# Side chains at the interface of a minibinder and a phage associated protein

Our target is a phage associated protein from Gammaproteobacteria.

Target sequence: MDNQQRYWLVGASWNGVDHQDEKFVKNHIWVLGWGIDEDKVQFEAAKEIRPGDRIAIKRMKGRGNPMIAIKHIGIVKGVVEDDERVICSVDWIGINLERDVASKGCYASVHGPFVRSPETSAWINEIFSL

Starting minibinder: SEAADEIARAIVAYLIDSATEEDIRRISRAYEGIELAVYRFIRIALKMGLPPDIVRKIFPAIYDAIQ

Predicted complex (target, then binder):
């Protein structure tokens, strides 16, 4: 049956330089930095996040770098949206991580859901292991 | 939820009419640890015209985190 754990990679560096992740960890949240009028694709993707999903805050490592840095990992507790934002409540279970992983094209604010497969399982382990 | 939003609207209407420091503290405590309800309250309050400095006084940490 389709009881697969879902995983998300998300950004928290607004305008590429305003790192919100410390505030998010302290307040048990994640917030999409784009409103629906600014990036509808990212907004609609974020609305698919559900309680019980795993979420990782990623950070870009610079132009042309094939790696991304995983900063924090958590468990989504709830999700709401309004006409401007998507916000999650999150149990951050690993913080201030130093994990560089292959980017796999995850350069935007929201990527997923990923599920385990022969192609993804090792990559997911690199990101989300405790 | 729709019920939680109706409660938030009622509270905001009350605060617009007469917001004391004691009211601010009471509302802040009532929403303790309910991050998504705090978010919804902030959004409703700003749309209804509660001054932003009052909204920030009630929920400074989440207000600042969503700016």
């Amino acid at each position: 049956m389709d009881n697969q754990q879902r995983y998300w990679l998300v950004g928290a560096s607004w305008n590429g330089v305003d790192h919100q992740d410390e505030k998010f960890v302290k307040n048990h949240i994640w917030v999409l930095g784009w409103g629906i009028d600014e990036d509808k694709v990212q907004f609609e993707a974020a609305k698919e996040i559900r309680p019980g999903d795993r979420i990782a805050i990623k950070r870009m490592k610079g132009r042309g770098n094939p790696m991304i840095a995983i900063k924090h990992i958590g468990i989504v507790k709830g999700v709401v949206e309004d006409d401007e934002r998507v916000i999650c409540s999150v149990d951050w279970i690993g913080i201030n991580l130093e994990r560089d992983v292959a980017s796999k094209g995850c350069y935007a604010s929201v990527h997923g859901p990923f599920v385990r497969s022969p192609e993804t399982s090792a990559w997911i382990n690199e990101i989300f292991s405790l | 939820s729709e019920a939680a939003d109706e409660i938030a609207r009622a509270i905001v209407a009350y605060l617009i009419d007469s917001a004391t420091e004691e009211d601010i503290r009471r509302i802040s405590r009532a929403y303790e640890g309910i991050e998504l309800a705090v978010y919804r309250f902030i959004r409703i309050a700003l749309k209804m015209g509660l001054p932003p400095d009052i909204v920030r006084k009630i929920f400074p940490a989440i207000y600042d985190a969503i700016q």

Every structure and binding outcome here is a computed prediction, not a measurement.

## Helix 3 and the target's strands

We begin with Leu36Val, in the binder's helix 3. The leucine lies against strands of the target, touching Gly78, Val79, Val80, Ile87, Cys88 and Ser89. The predicted effect on binding is strongly negative, and the variant cannot be placed reliably on the target. Valine is shorter and branches next to the backbone, so it probably cannot fill the same space.

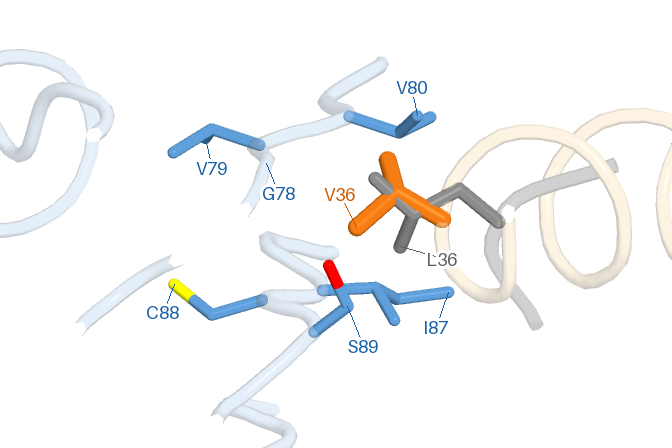
Leu36Val, with the old side chain gray, the new one orange, and target residues including Val80 and Ile87 blue. Here and below, any dashes link polar atoms that lie close in one sampled model; only those that persist from model to model count as bonds in the text.

Next, Leu36Asn changes that same leucine, while Ile66Met replaces a helix 5 residue that grazes the target's Trp14, Ile29, Val31 and Arg85. When the pair is modeled, the complex is greatly destabilized, with no trustworthy arrangement. A polar amide may suit the largely nonpolar strand patch poorly, but we cannot separate the two substitutions.

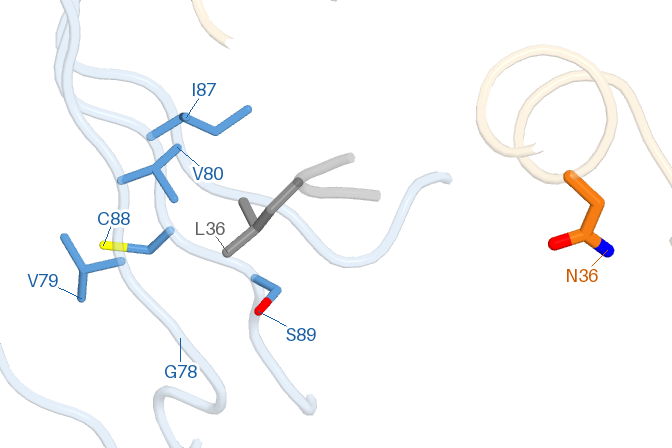
Leu36Asn, laid onto the baseline's pose beside target Val79, Val80 and Ile87.

Now take Tyr39Phe in helix 3. The tyrosine rests against the target's Val80, Asp82 and Ile87 and hydrogen-bonds to Asp82. This variant is predicted to bind worse, and its placement is uncertain. Phenylalanine keeps the ring and lacks only the hydroxyl, which suggests that the hydrogen bond matters.

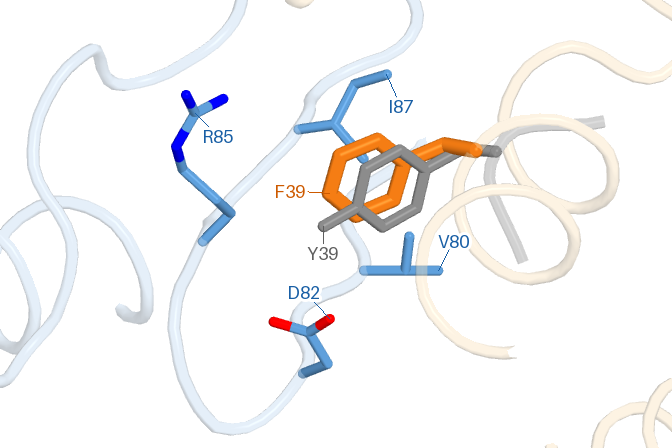
Tyr39Phe with target Val80, Asp82, Arg85 and Ile87.

What about Leu36Met, which offers the target's strands another hydrophobic side chain of similar size? This binder is a much weaker predicted hit than the baseline, which is still our starting design. No dependable binding geometry emerges. Hydrophobicity alone seems insufficient, and a flexible, unbranched chain may fail to reproduce leucine's shape.

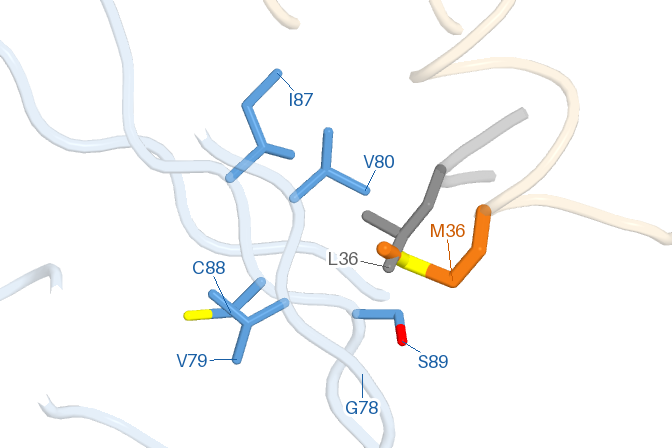
Leu36Met with target Gly78 to Val80 and Ile87 to Ser89.

## Around the target's Ile29, and away from the interface

Ala65Ile enlarges a helix 5 residue whose methyl group touches the target's Lys23. The computed effect on binding is positive, and this becomes the baseline. Isoleucine keeps that contact and reaches the target's Phe24, Asn27 and Ile29, although the binder's Ile62 lets go of Asn27. The gain plausibly comes from burying more nonpolar surface.

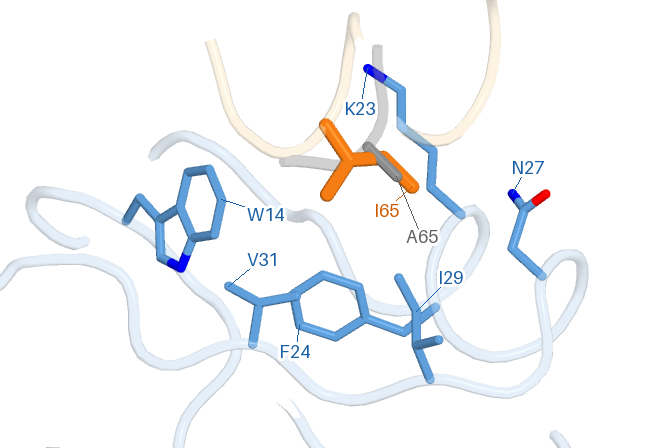
Ala65Ile with target residues including Lys23, Phe24, Asn27 and Ile29.

Asp17Lys reverses a charge in the binder's helix 1, where the aspartate has no lasting contact with the target. When it is modeled, the complex is stabilized, so we carry it forward. The lysine finds no regular partner either, so contacts do not explain the result. Longer-range electrostatics is one possibility.

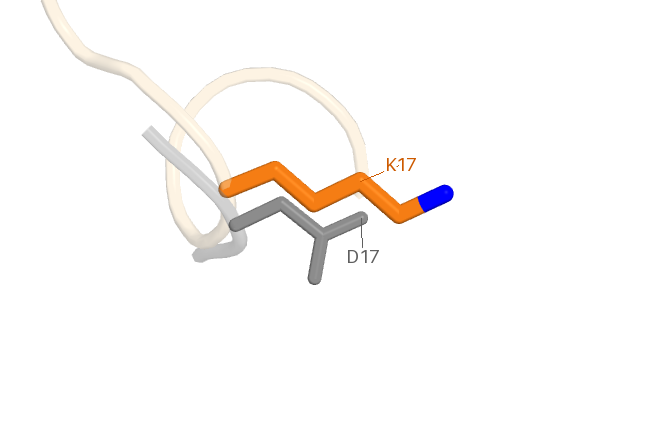
Asp17Lys, with no target residue near enough to draw.

Now we combine Glu35Pro in helix 3 with Ala61Gly in helix 5. The glutamate leans on the target's Ile29, and the alanine just brushes its Asn27. The variant is expected to bind better, and both substitutions join the baseline.

Each new residue keeps its predecessor's contact. Elsewhere, the binder's Ile62 now meets the target's Asn27 and Ile29, while the binder's Arg40 leaves target Val80. Proline restricts the backbone and glycine loosens it, so the helices may settle differently, though neither substitution can take the credit alone.

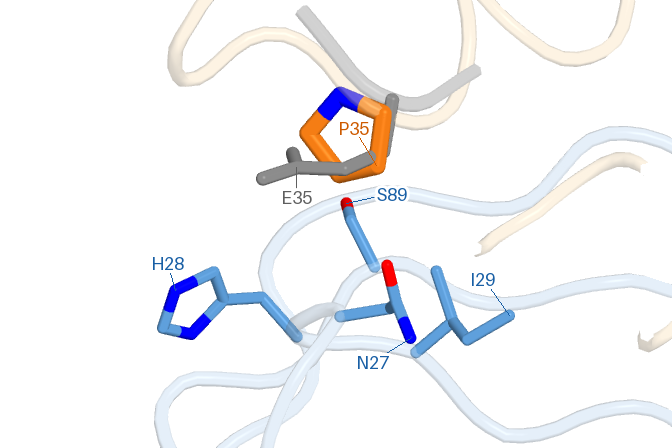
Glu35Pro with target Asn27, His28, Ile29 and Ser89.

Ile62Leu and Ile65Leu move the branch point in two helix 5 side chains. Both isoleucines touch the target's Asn27 and Ile29, and Ile65 also meets its Lys23 and Phe24. This binder is a far weaker predicted hit than the baseline. Leu62 keeps only target Ile29, Leu65 trades target Asn27 for Gln20, and the binder's Leu36 loses target Cys88. Since size is unchanged, shape is the likely issue at one or both positions.

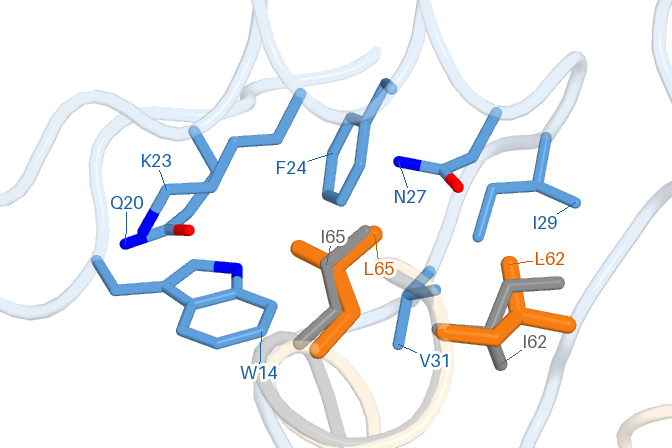
Ile62Leu and Ile65Leu with target residues including Gln20, Phe24, Asn27 and Ile29.

## The strand patch and the neighboring loop

Back in helix 3, Leu36Phe puts an aromatic ring where leucine meets the target's strands. The effect on modeled binding is strongly negative. Phenylalanine touches all the same target residues, yet the binder's Ile62 loses target Ile29. Perhaps the larger ring shifts the binder enough to disturb helix 5. Notice that keeping the same neighbors does not guarantee the same fit.

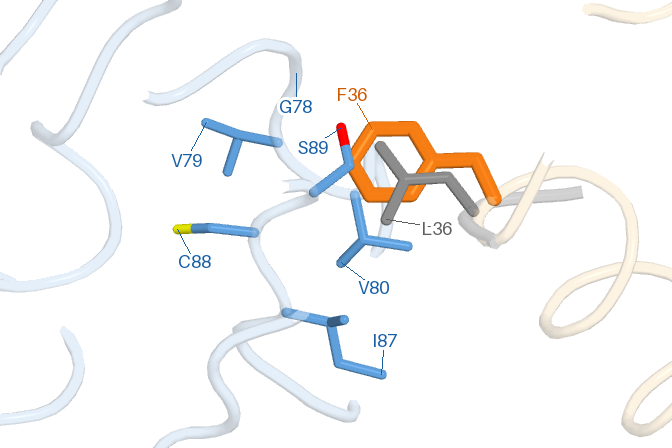
Leu36Phe with target residues including Val80, Ile87 and Cys88.

Tyr39Val replaces a tyrosine that, in this baseline, contacts the target's Val80, Asp82, Arg85 and Ile87, still hydrogen-bonding to Asp82. When it is modeled, the complex is severely destabilized. Valine reaches only Ile87. The binder's Leu36 also loses target Ile87 and Cys88, and its Arg40 loses a salt bridge to target Asp82. The tyrosine therefore seems to help seat its neighbors.

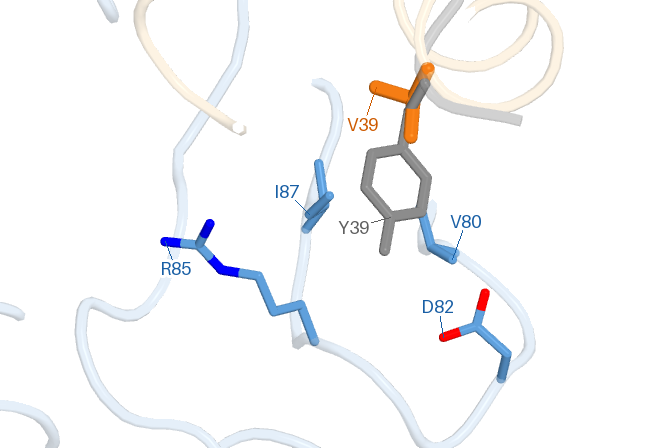
Tyr39Val with target Val80, Asp82, Arg85 and Ile87.

Tyr39Lys exchanges that same ring for a flexible, charged chain, and Ile65Tyr puts a ring where isoleucine meets the target around Phe24. The variant is predicted to bind far worse, with no convincing placement. Lysine could in principle pair with target Asp82, but it probably cannot replace the ring's packing. The new tyrosine may also be too bulky.

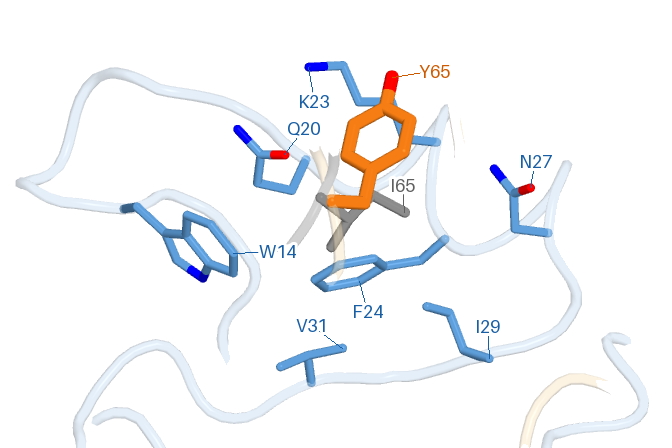
Ile65Tyr, superimposed on the baseline's pose near target Lys23, Phe24, Asn27 and Ile29.

Next come Pro35Ile and Arg43Phe, both in helix 3. The proline touches the target's Ile29, while the arginine forms salt bridges with its Asp82, Asp83 and Glu84. This binder is a much weaker computed hit than the baseline, and its position on the target is unresolved. Removing a positive charge beside an acidic loop is a plausible cause, although losing the proline may contribute.

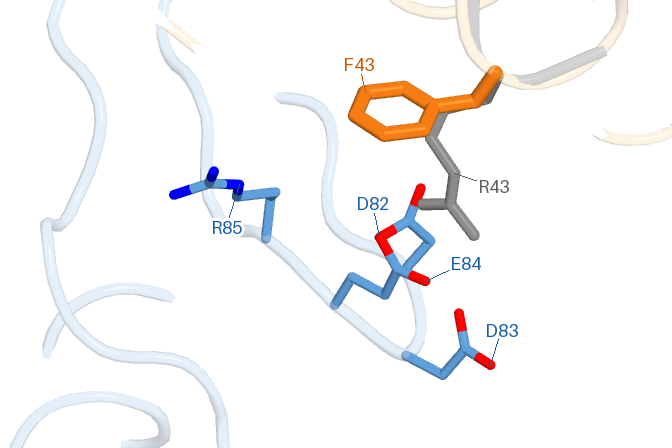
Arg43Phe, laid onto the baseline's pose beside target Asp82, Asp83, Glu84 and Arg85.

Ile66Asp changes a helix 5 residue that now makes a backbone hydrogen bond with the target's Arg85. Its predicted effect on binding is strongly negative, and we get no reliable complex to inspect. An acid near an arginine sounds attractive, but the isoleucine may provide nonpolar packing that a charged group cannot.

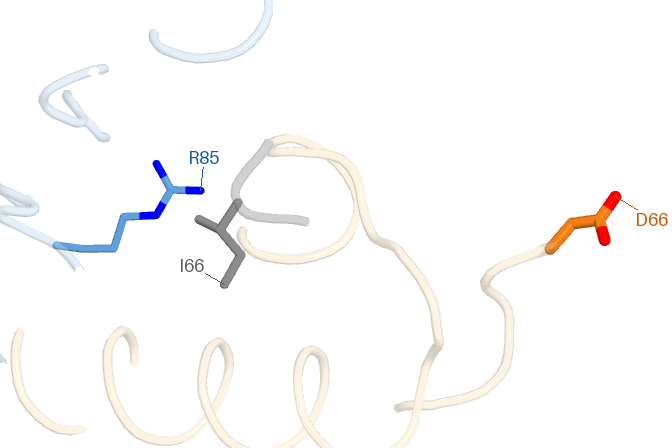
Ile66Asp, overlaid on the baseline's pose next to target Arg85.

## The binder's body and its contact helices

Arg26Lys in helix 2 and Ile42Val in helix 3 are conservative substitutions at positions with no sustained target contact. When they are modeled together, the complex is destabilized. Neither new residue engages the target consistently, so the contacts offer no explanation. One or both original residues might support the binder's own fold.

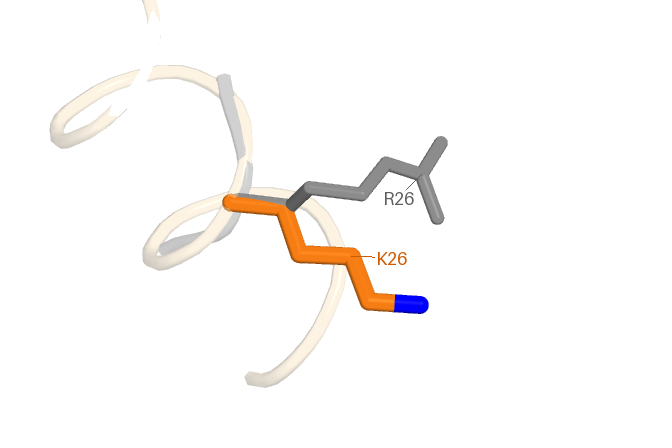
Arg26Lys, with no target residue within drawing distance.

Leu36His and Ile65Met alter both the leucine on the target's strands and the isoleucine beside its Phe24. We get a variant expected to bind far worse, without a credible bound arrangement. Histidine's polar ring could be a poor match for the strand patch, in keeping with the other substitutions there, but methionine's share is unknown.

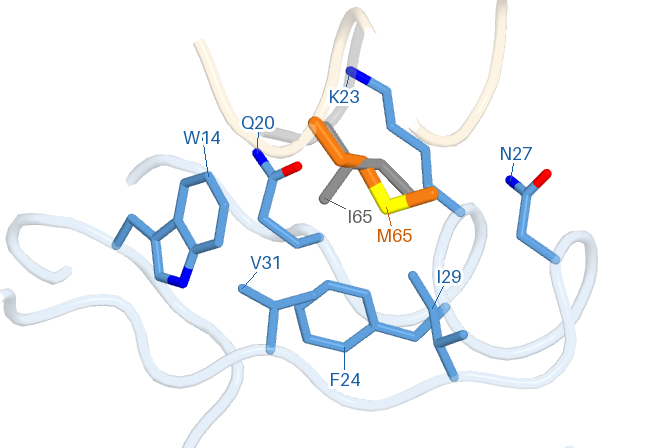
Ile65Met with target residues including Lys23, Phe24, Asn27 and Ile29.

Tyr39Gln offers an amide in place of the tyrosine that lies on target Val80 and Ile87 and hydrogen-bonds to Asp82. The prediction is a far weaker hit than the baseline, with no clear way of docking. Glutamine can donate hydrogen bonds, but it has no broad, flat surface. Given the milder loss with phenylalanine, both ring and hydroxyl appear to contribute.

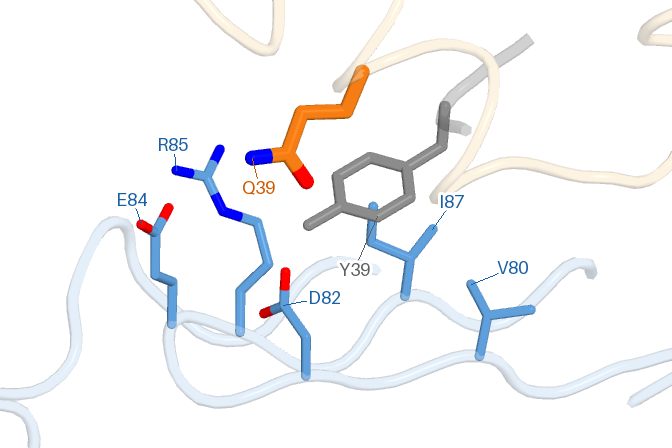
Tyr39Gln with target Val80, Asp82, Glu84, Arg85 and Ile87.

Leu36Ala trims the side chain spanning the target's strands to a methyl group. The computed effect on binding is strongly negative. Alanine retains contact with target Val80 and makes a backbone hydrogen bond with target Ser89, and the binder's Arg40 also comes against Val80. These contacts apparently cannot make up for the surface that leucine covers.

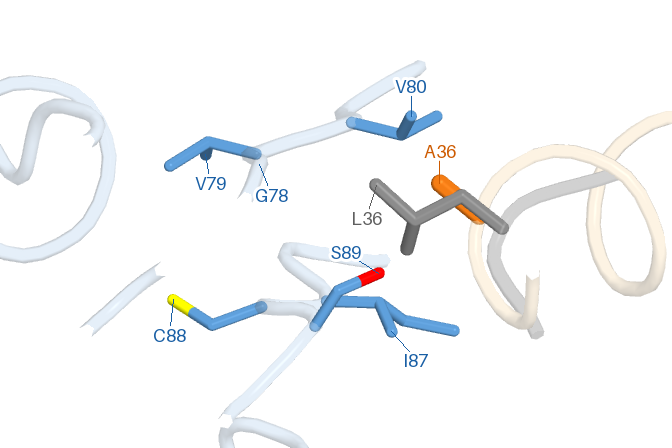
Leu36Ala with target residues including Val80, Ile87 and Ser89.

Pro35His and Ile62Tyr bring aromatic rings to two binder positions that touch the target's Ile29, with the isoleucine also reaching its Asn27. When they are modeled, the complex is greatly destabilized. Neither new ring keeps hold of the target, and the binder's Leu36 loses target Val79, Ile87 and Cys88. The binder's Tyr39, Arg40 and Arg43 gain contacts with target Ile29, Val80 and Arg85, respectively. This looks like a binder shifting to accommodate extra bulk.

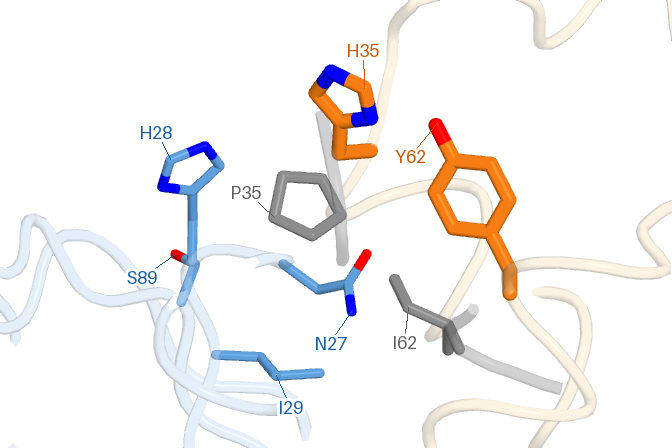
Pro35His and Ile62Tyr with target Asn27, His28, Ile29 and Ser89.

Arg43Tyr changes only the arginine that bridges to the target's Asp82, Asp83 and Glu84. The variant is predicted to bind far worse. Tyrosine merely skims Asp82, and the salt bridges disappear. The binder's Tyr39 also loses its packing against target Asp82, and its Ile62 loses target Ile29. The acidic loop most likely needs a positive partner here.

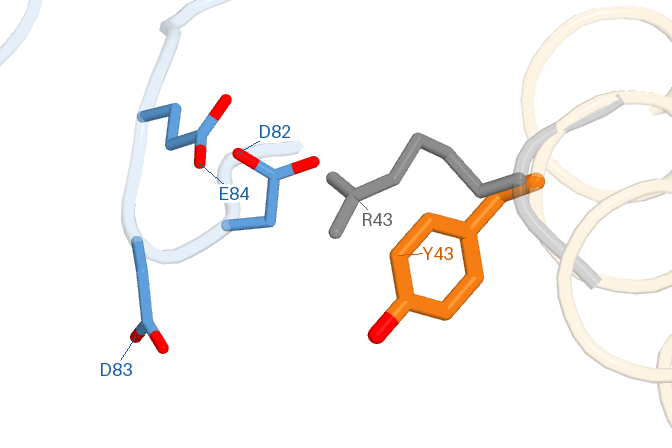
Arg43Tyr with target Asp82, Asp83 and Glu84.

## The interface as a whole

The best design carries Asp17Lys, Glu35Pro, Ala61Gly and Ala65Ile. It is predicted to bind far better than the start, and its interface is modeled with confidence.

Final sequence: SEAADEIARAIVAYLIKSATEEDIRRISRAYEGIPLAVYRFIRIALKMGLPPDIVRKIFPGIYDIIQ

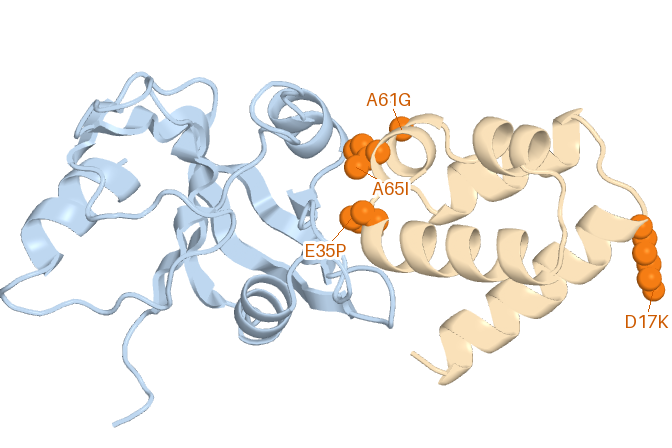
The final complex, with the target pale blue, the binder pale orange, and side chains that differ from the start as orange spheres.

So what does this target want? On the binder's helix 3, the predictions favor leucine at 36 for the target's strands and tyrosine at 39, with a ring for packing and a hydroxyl for target Asp82. Arginines at 40 and 43 pair with the acidic loop, although only Arg43 is tested directly.

On helix 5, they favor isoleucines at 62 and 65 beside the target's Asn27 and Ile29, and isoleucine over aspartate at 66. They also favor the binder's Lys17 and, as a pair, Pro35 and Gly61, for less certain reasons.

The predictions argue against smaller, larger, more flexible or polar replacements for the binder's Leu36, against removing the ring or hydroxyl at 39, and against uncharged rings at 43. Aromatic bulk at 35, 62 or 65 also looks unfavorable, though that evidence comes only from paired substitutions.